Interface mutations in a nanobody against a Sphingopyxis DUF6894 protein

The target was a DUF6894 domain-containing protein from Sphingopyxis, or possibly one domain of it: MPRFFFHLFDGAEEIDAQGSELDDDASALREAIRFGGGLLRDDPDMLVRDQGLRINVTDESGELNCALIVQIVDAKWRPPPGG

The starting binder was a nanobody of 125 residues: EVQLLESGGGLVQPGGSLRLSCAASGFLFLFHRMSWVRQAPGKGPEWVSGISFSRGKTYYARSVKGRFTISRDNSKNTLYLQMNSLRAEDTAVYYCARLAEDGDFGEDNLDFDYRGQGTLVTVSS

A model of the two together, with the target as the first chain:
Amino acid sequence: MPRFFFHLFDGAEEIDAQGSELDDDASALREAIRFGGGLLRDDPDMLVRDQGLRINVTDESGELNCALIVQIVDAKWRPPPGG
Amino acid sequence: EVQLLESGGGLVQPGGSLRLSCAASGFLFLFHRMSWVRQAPGKGPEWVSGISFSRGKTYYARSVKGRFTISRDNSKNTLYLQMNSLRAEDTAVYYCARLAEDGDFGEDNLDFDYRGQGTLVTVSS
């Protein structure tokens, strides 16, 4: 089974040095989604506090397979006045 | 295979400090919420502290809040419990536990799917 590595970026970097053997790329993406959902369920304030959440999924060579990215976009933000 | 190995227990006087460690292997430590659970002689298990995924939120039983600090080092797959201001009633075997995926933290919740063999902490005057 291929081995995937799940790296978390939530205001800091958490590098997965061990990895997991999963069936395929789709399985790895599903696990990243389950993990991200769990984080948000336990600590919904993390998206406000930490400028978003990113989980990078890489293979054994370190190449990026996919990424889960969750952000809060402030629709009412306005550019500061000139000067 | 999932393994959790606790260390750092010992004999300490009241008011003293100990730091427990738990080495985790055989699973994606980063993806799991972790707890410390203790069992005093002749008593049932008691949830002590929990920590969410990564270095997320920490949770404490009322009996230890302000005295104990849970932490994790995901790069070393290690869970820690810093115990300060120890009291005789803290005497117990302390277990590192992996919370079940659908489990909850709390004094009434022992929702772990794996635990270690434990490390004995004795607080004796």

The site combined hydrophobic target residues from strand (F6) and helix (F35, L39) with acidic ones (D10, E14, D42, D43). In the starting binder, CDR1 residues L28, L30 and F31 covered target F6 and F35, while CDR2 met the helical residues and the acids. Numbering is sequential along each chain and follows no antibody scheme.

All structures and binding effects were computed rather than measured, and may be mistaken. Each mutant was made from, and compared with, the best design so far, called the reference.

Mutant 1. With R33L and F53M in place, predicted binding was weaker than for the reference. In CDR1, R33 had formed a salt bridge with target D42, despite lying near target R41. In CDR2, F53 had rested against target F35, G38, L39 and D42. The mutant could not be placed reliably, so the loss of the charge pair was only a possible cause. The reference was kept.

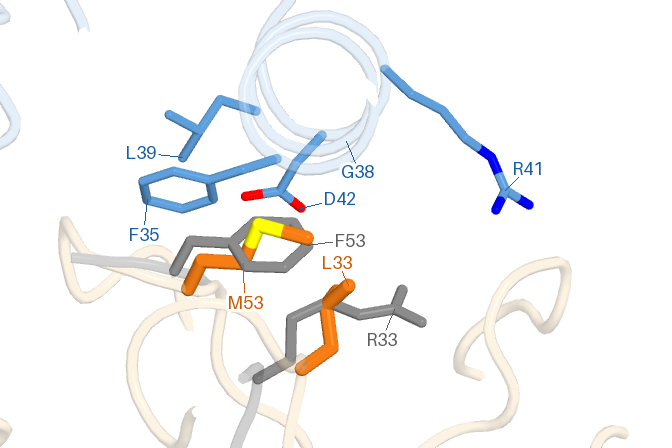
F53M and R33L near target F35, L39, R41 and D42, with old side chains gray, new ones orange and target residues blue. The close-ups each come from a single predicted structure, whose polar contacts are dashed; the text goes by what most predictions agree on, which may be fewer bonds.

Mutant 2. Against the reference, the L28I and S52R mutant roughly tied on predicted affinity. I28 kept the leucine's contacts with target F6 and S20 and added target E31. In CDR2, R52 formed salt bridges with target D42 and D43, where serine had hydrogen-bonded to D42. Binder K57 lost its packing against D43, perhaps offsetting these gains. Neither mutation was retained.

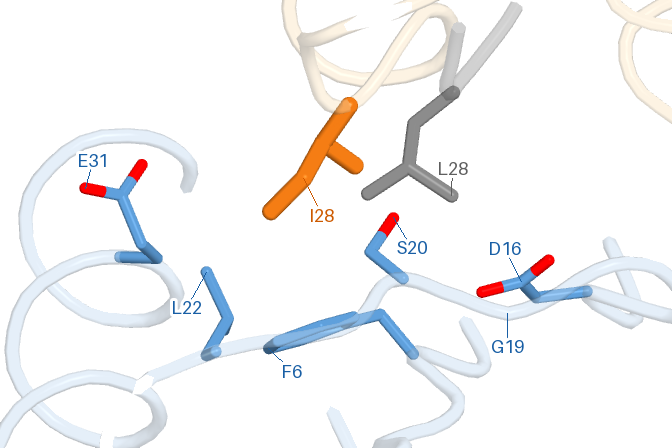
L28I beside target F6, S20 and E31.

Mutant 3. According to the model, F27T, L28D and S52I likely diminished binding. F27 in CDR1 had only grazed target Q18, but the other mutations put a charge where leucine had met target F6 and removed the hydroxyl bonded to target D42. No dependable structure was available to distinguish these effects, and the reference stood.

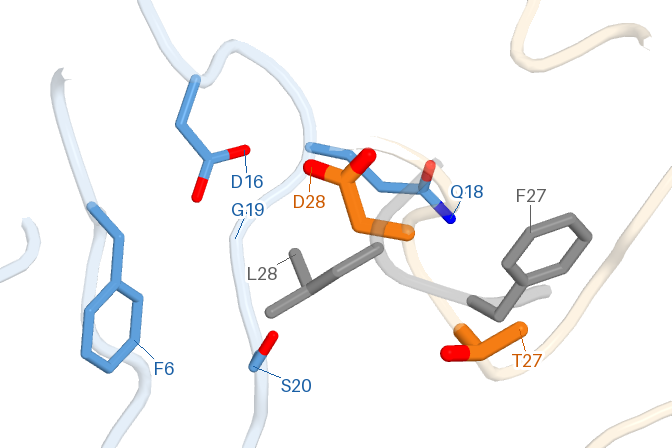
L28D and F27T near target F6, D16, Q18 and S20.

Mutant 4. L30R, S52T and F53G together seemed inconsequential for predicted binding. L30 and F53 had both lain against target F35, and S52 had bonded to target D42. The new arrangement was uncertain, and the old contacts did not explain why losing two hydrophobic side chains was tolerated. The mutations were not carried forward.

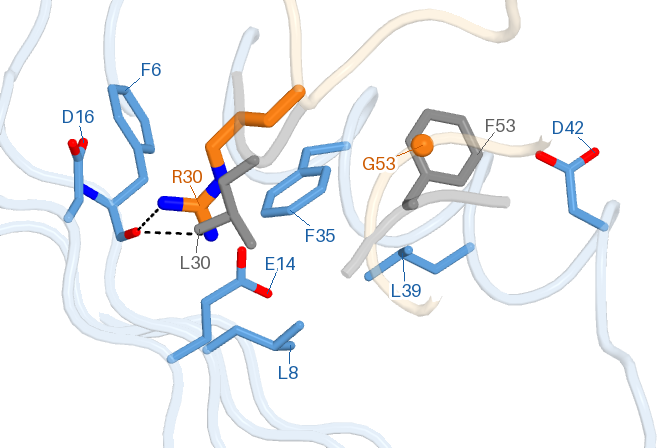
L30R and F53G among target E14, F35, L39 and D42.

Mutant 5. For S52K and R55F, the computed change in binding was a decrease. S52 had hydrogen-bonded to target D42, and R55 in CDR2 had paired with target D10 and E14. Phenylalanine may have been a poor partner for these acids, although the mutant's position was too uncertain to tell. The reference was unchanged.

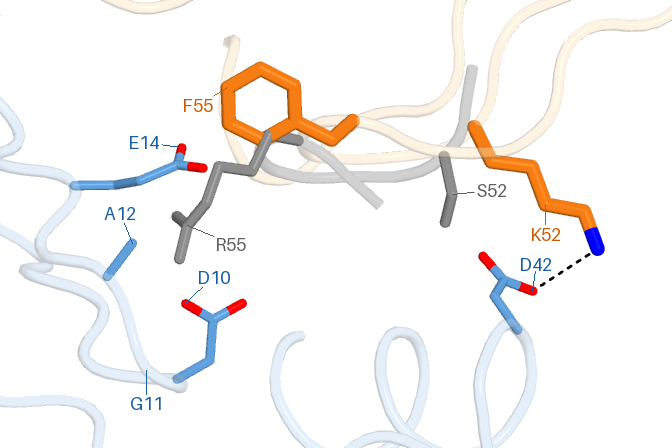
R55F and S52K near target D10, E14 and D42.

Mutant 6. With F31I and R55L, predicted binding suffered. The pair removed both the aromatic ring lying against target F6 and F35 and the positive charge facing target D10 and E14. Either loss could have mattered, but the new contacts could not be modelled with confidence. Both mutations were dropped.

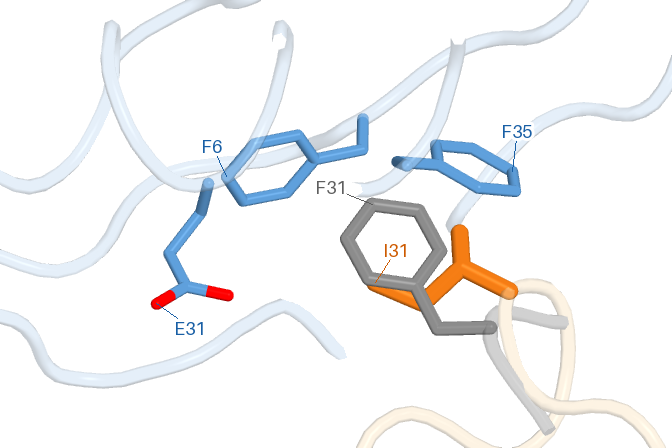
F31I beside target F6, E31 and F35.

Mutant 7. With L28N, F53A and S54G in place, predicted binding was far stronger than for the reference. N28 exchanged leucine's packing for hydrogen bonds to target D16, S20 and the G19 backbone. A53 only brushed the helical residues that phenylalanine had covered, and position 54 made little contact before or after. Binder L30 gained contact with target D16 and binder R55 packed against target E14, while binder Y59 bonded to the backbone of target D42 and binder S52 lost its bond to that residue. A less bulky CDR2 may have let the binder settle differently, though no single mutation could be credited. This mutant became the reference.

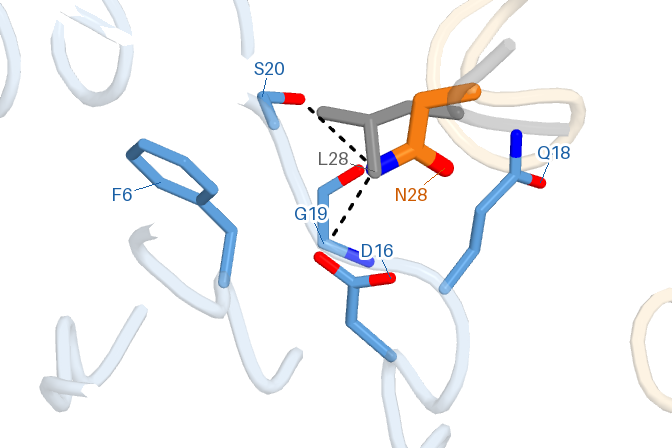
L28N among target D16, G19 and S20.

Mutant 8. Against the new reference, the N28P and G54S mutant won on predicted affinity. P28 gave up asparagine's hydrogen bonds and packed against target D16, S20 and F35. The restored S54 bonded to target D10 and E14, which glycine had no side chain to do. Binder L30 shifted from target F35 to L8 and E14, and binder F31 also reached target L8. Proline's rigidity and the serine hydroxyl may both have helped. Both were carried forward.

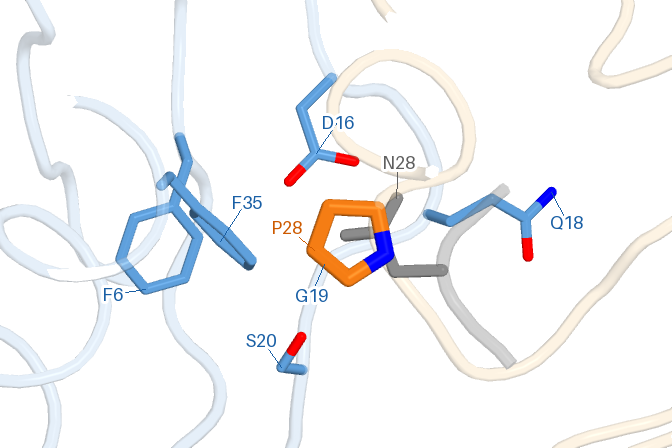
N28P beside target D16, S20 and F35.

Mutant 9. The model indicated that P28T and R55Y likely diminished binding greatly. P28 had fitted against target D16, S20 and F35, while R55 had formed salt bridges with target D10 and D50, close to the like charge of target R49. Losing both ring and charge was a plausible cause, but no trustworthy structure emerged. The reference was kept.

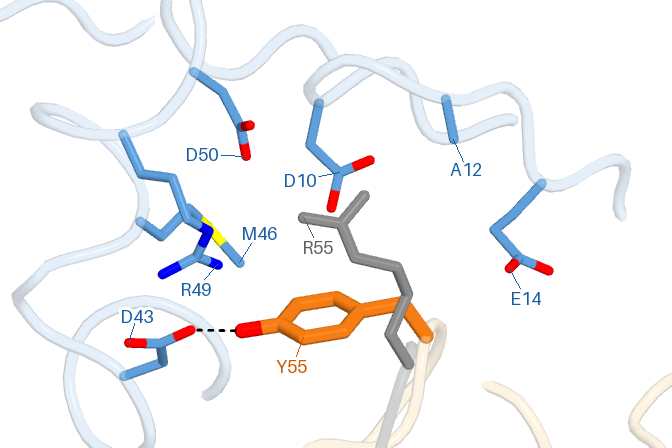
R55Y near target D10, E14, R49 and D50.

Mutant 10. Placed in the reference, G26Y and K57N appeared to make little difference to predicted binding. In CDR1, glycine had lightly touched target Q18 and G19, and Y26 bonded to Q18 through its backbone, which requires no particular side chain. In CDR2, N57 lost lysine's packing and salt bridge with target D43. That loss was apparently small or compensated, and neither mutation was adopted.

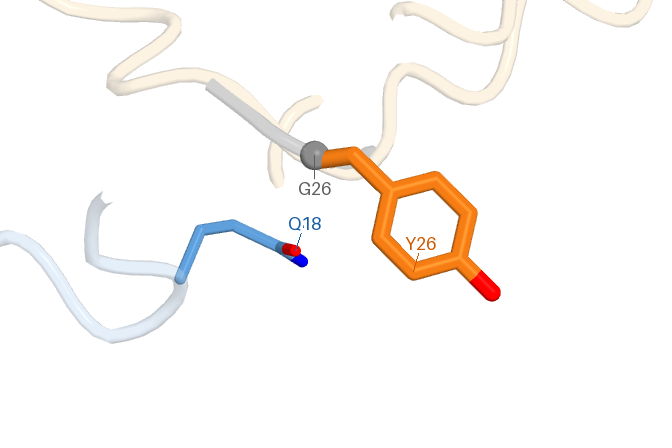
G26Y beside target Q18.

Mutant 11. For P28L and R55K, the computed effect was a decrease in binding. L28 kept target F35 but traded target D16 and S20 for F6 and Q18. K55 retained the salt bridge to target D50 and the bond to the target D10 backbone, but not the D10 salt bridge. Binder L30 also left target D16, and binder S54 lost its bond to target E14, suggesting a disturbance beyond the mutated positions. The reference stood.

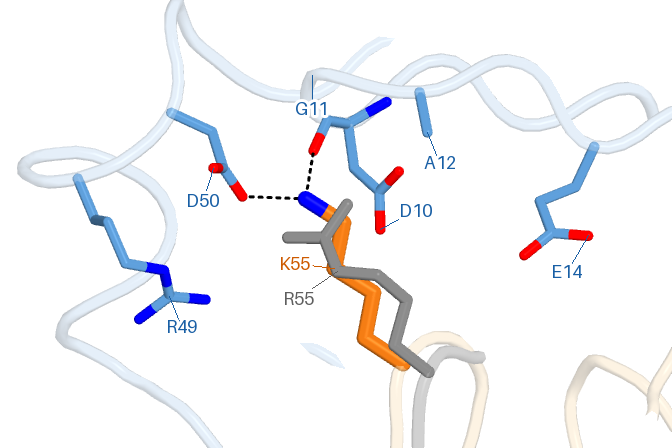
R55K among target D10, E14, R49 and D50.

Mutant 12. In the case of P28Y and L30K, modelled binding suffered severely. Y28 lay against target F6, G19 and S20 and bonded to target D16, while K30 replaced leucine's packing on target L8, E14 and D16 with contacts that included an E14 salt bridge. However, binder F31 lost target L8, L39 and I55. The new polar contacts apparently could not repay this loss of hydrophobic packing, and the mutant was set aside.

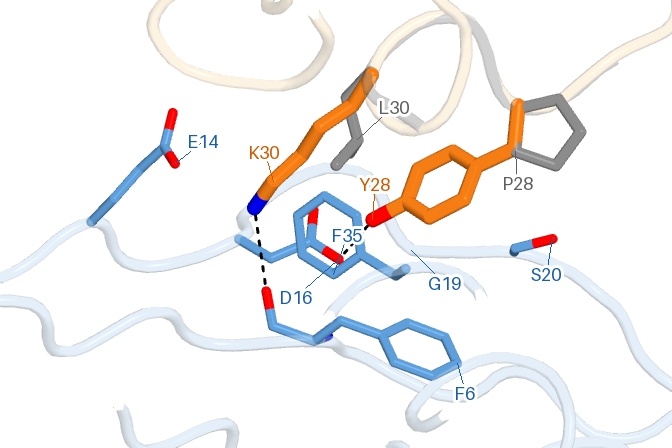
P28Y and L30K near target F6, E14, D16 and F35, with the old binder laid onto the new pose.

Mutant 13. With P28L and E101D in place, predicted binding was weaker than for the reference. In CDR3, D101 preserved glutamate's salt bridge with target R34 and added a backbone bond to target R41. L28 met target F6, G19 and F35 but left D16 and S20. As in mutant 11, binder L30 and S54 lost contacts with target D16 and E14, respectively, hinting at the shared leucine as the cause. Binder K57 also lost its salt bridge. Neither mutation was kept.

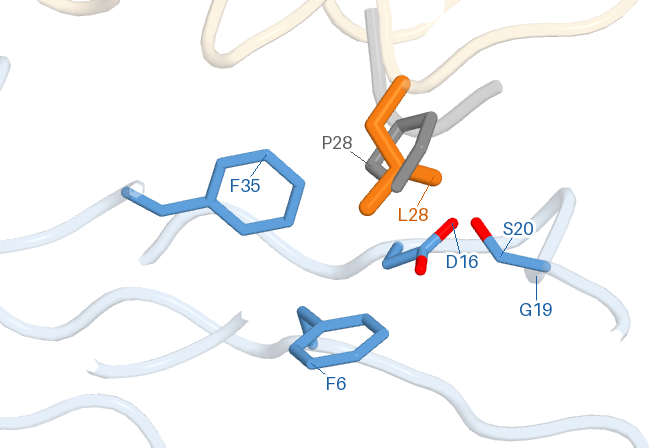
P28L among target F6, D16, G19 and F35.

Mutant 14. Against the reference, the F27V, P28A and R55S mutant lost on predicted affinity. Position 27 remained peripheral. A28 kept only target F35 of proline's partners, and S55 gave up the salt bridges to target D10 and D50, merely skimming target D43. The smaller side chains probably left too little contact, and the reference was retained.

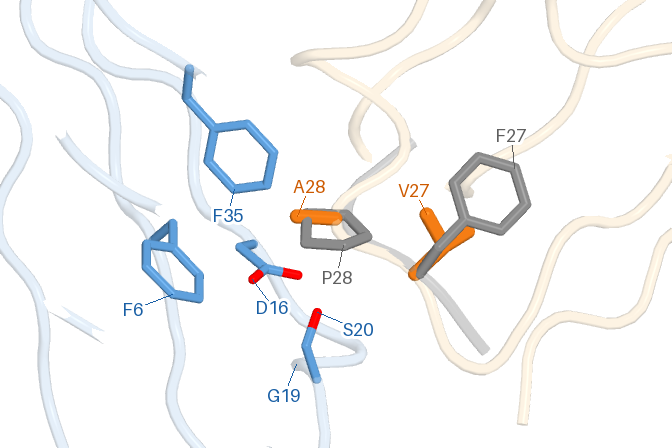
P28A and F27V near target D16, G19, S20 and F35.

Mutant 15. By the model's account, S52G and K57L likely diminished binding. G52 lost serine's slight contact with target D42. L57 only grazed that residue, whereas lysine had packed and paired with target D43. Leucine may have suited this acidic edge less well than the polar asparagine of mutant 10, or glycine may have loosened the loop. Both were discarded.

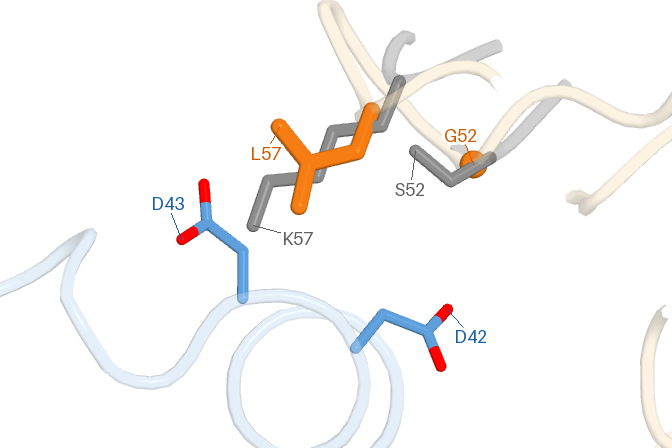
K57L and S52G beside target D42 and D43.

Mutant 16. F27L and F31D appeared highly unfavorable to predicted binding. F27 had been marginal, but F31 had nestled among target F6, L8, F35, L39 and I55. Burying a carboxylate in such a hydrophobic pocket is costly and was the likelier cause, although the mutant had no reliable placement. The reference was unchanged.

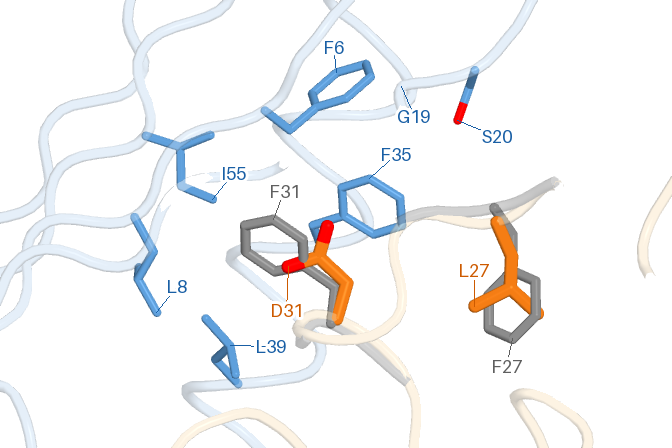
F31D and F27L near target F6, L8, F35, L39 and I55, with the mutant laid onto the earlier design's pose.

Mutant 17. For F31Y and R55I, the computed change in binding was a large decrease. Tyrosine added a hydroxyl to the ring that had filled the hydrophobic pocket, and isoleucine removed the charge that had faced target D10 and D50. The two effects could not be separated, and the resulting geometry was uncertain. Neither mutation was retained.

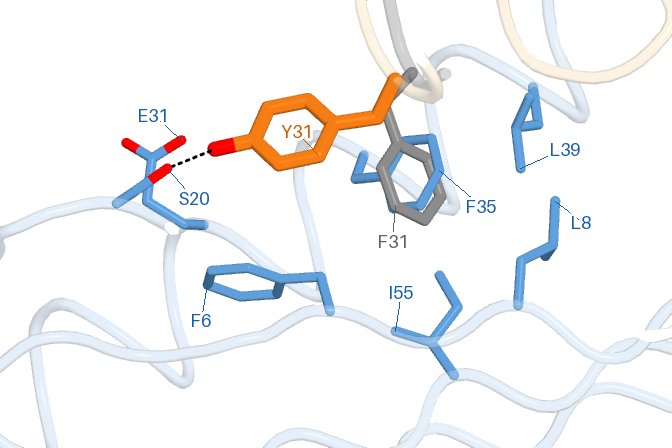
F31Y among target F6, L8, F35, L39 and I55.

Mutant 18. With S52T and R55K, predicted binding improved. T52, with its extra methyl group, packed against target D42, which serine had scarcely reached. K55 made only light contact with target D10, E14 and D50, losing arginine's salt bridges but also its close approach to target R49. Binder P28 gained target G19, while binder R33 lost its salt bridge with target D42. Closer packing or reduced repulsion may have contributed, but the contacts did not fully explain the gain. This mutant became the reference.

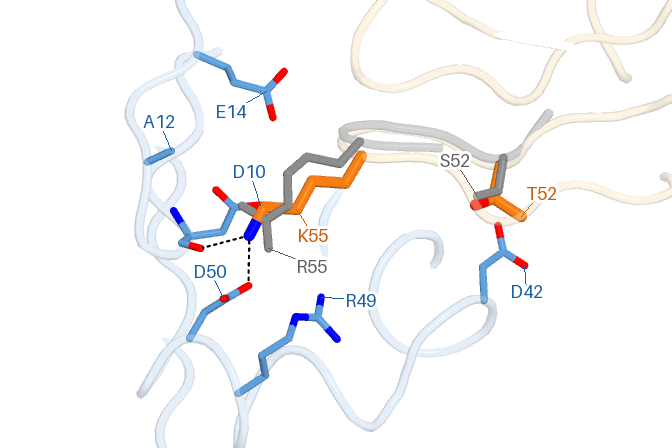
R55K and S52T near target D10, E14, D42, R49 and D50.

Mutant 19. With P28L and E101D placed in this reference, predicted binding was weaker. D101 again preserved the salt bridge to target R34. L28 gained target F6 but lost G19 and S20. Although binder R33 regained its salt bridge, binder G26, L30 and H32 lost contacts with target Q18, D16 and F35, respectively. This was consistent with proline holding CDR1 in a better-fitting shape, and the reference was kept.

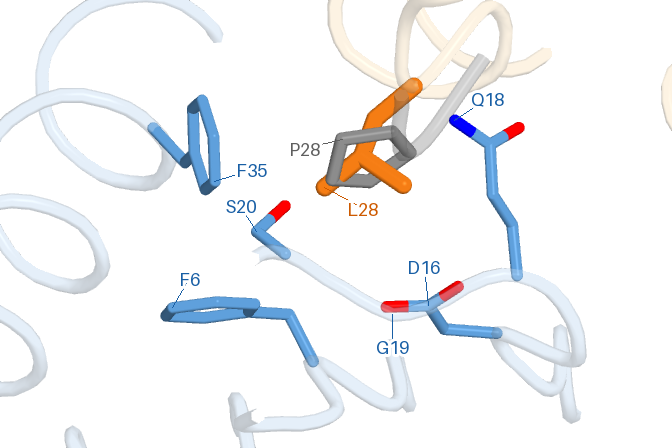
P28L beside target F6, D16, G19, S20 and F35.

The best design overall was mutant 18, which carried L28P, S52T, F53A and R55K relative to the start and was predicted to bind far better, with a confidently modelled interface: EVQLLESGGGLVQPGGSLRLSCAASGFPFLFHRMSWVRQAPGKGPEWVSGITASKGKTYYARSVKGRFTISRDNSKNTLYLQMNSLRAEDTAVYYCARLAEDGDFGEDNLDFDYRGQGTLVTVSS

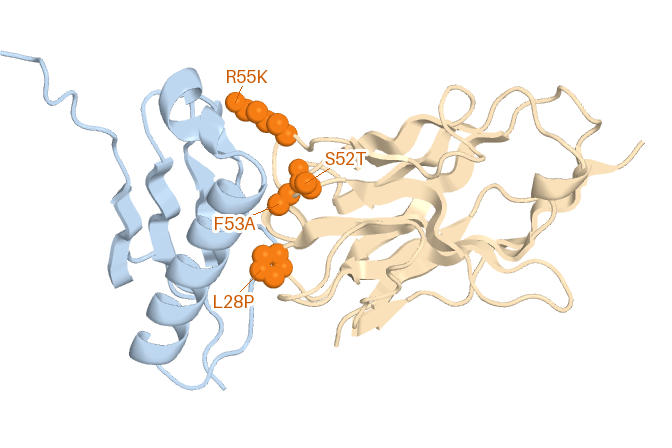
The whole final complex, with the target pale blue, the binder pale orange and side chains that differ from the start as orange spheres.

Taken together, the predictions favored a hydrophobic CDR1 anchor flanked by polar contacts, although mutations were always combined and individual roles remained inferences. Phenylalanine at binder position 31 filled the pocket of target F6, L8, F35, L39 and I55, supported by leucine at 30 and by a compact, rigid proline at 28 against target D16, G19, S20 and F35. In CDR2, they favored threonine at 52 against target D42, a small residue at 53, a serine hydroxyl at 54 for target D10 and E14, and a positive side chain at 55. Salt bridges from binder K57 to target D43 and from binder E101 to target R34 completed the interface, though the former seemed dispensable in one mutant.

The predictions disfavored every combination that replaced binder F31, exchanged P28 once it was present, or removed the positive charge at 55. They also argued against adding salt bridges or hydrogen bonds at the expense of the packing around binder F31.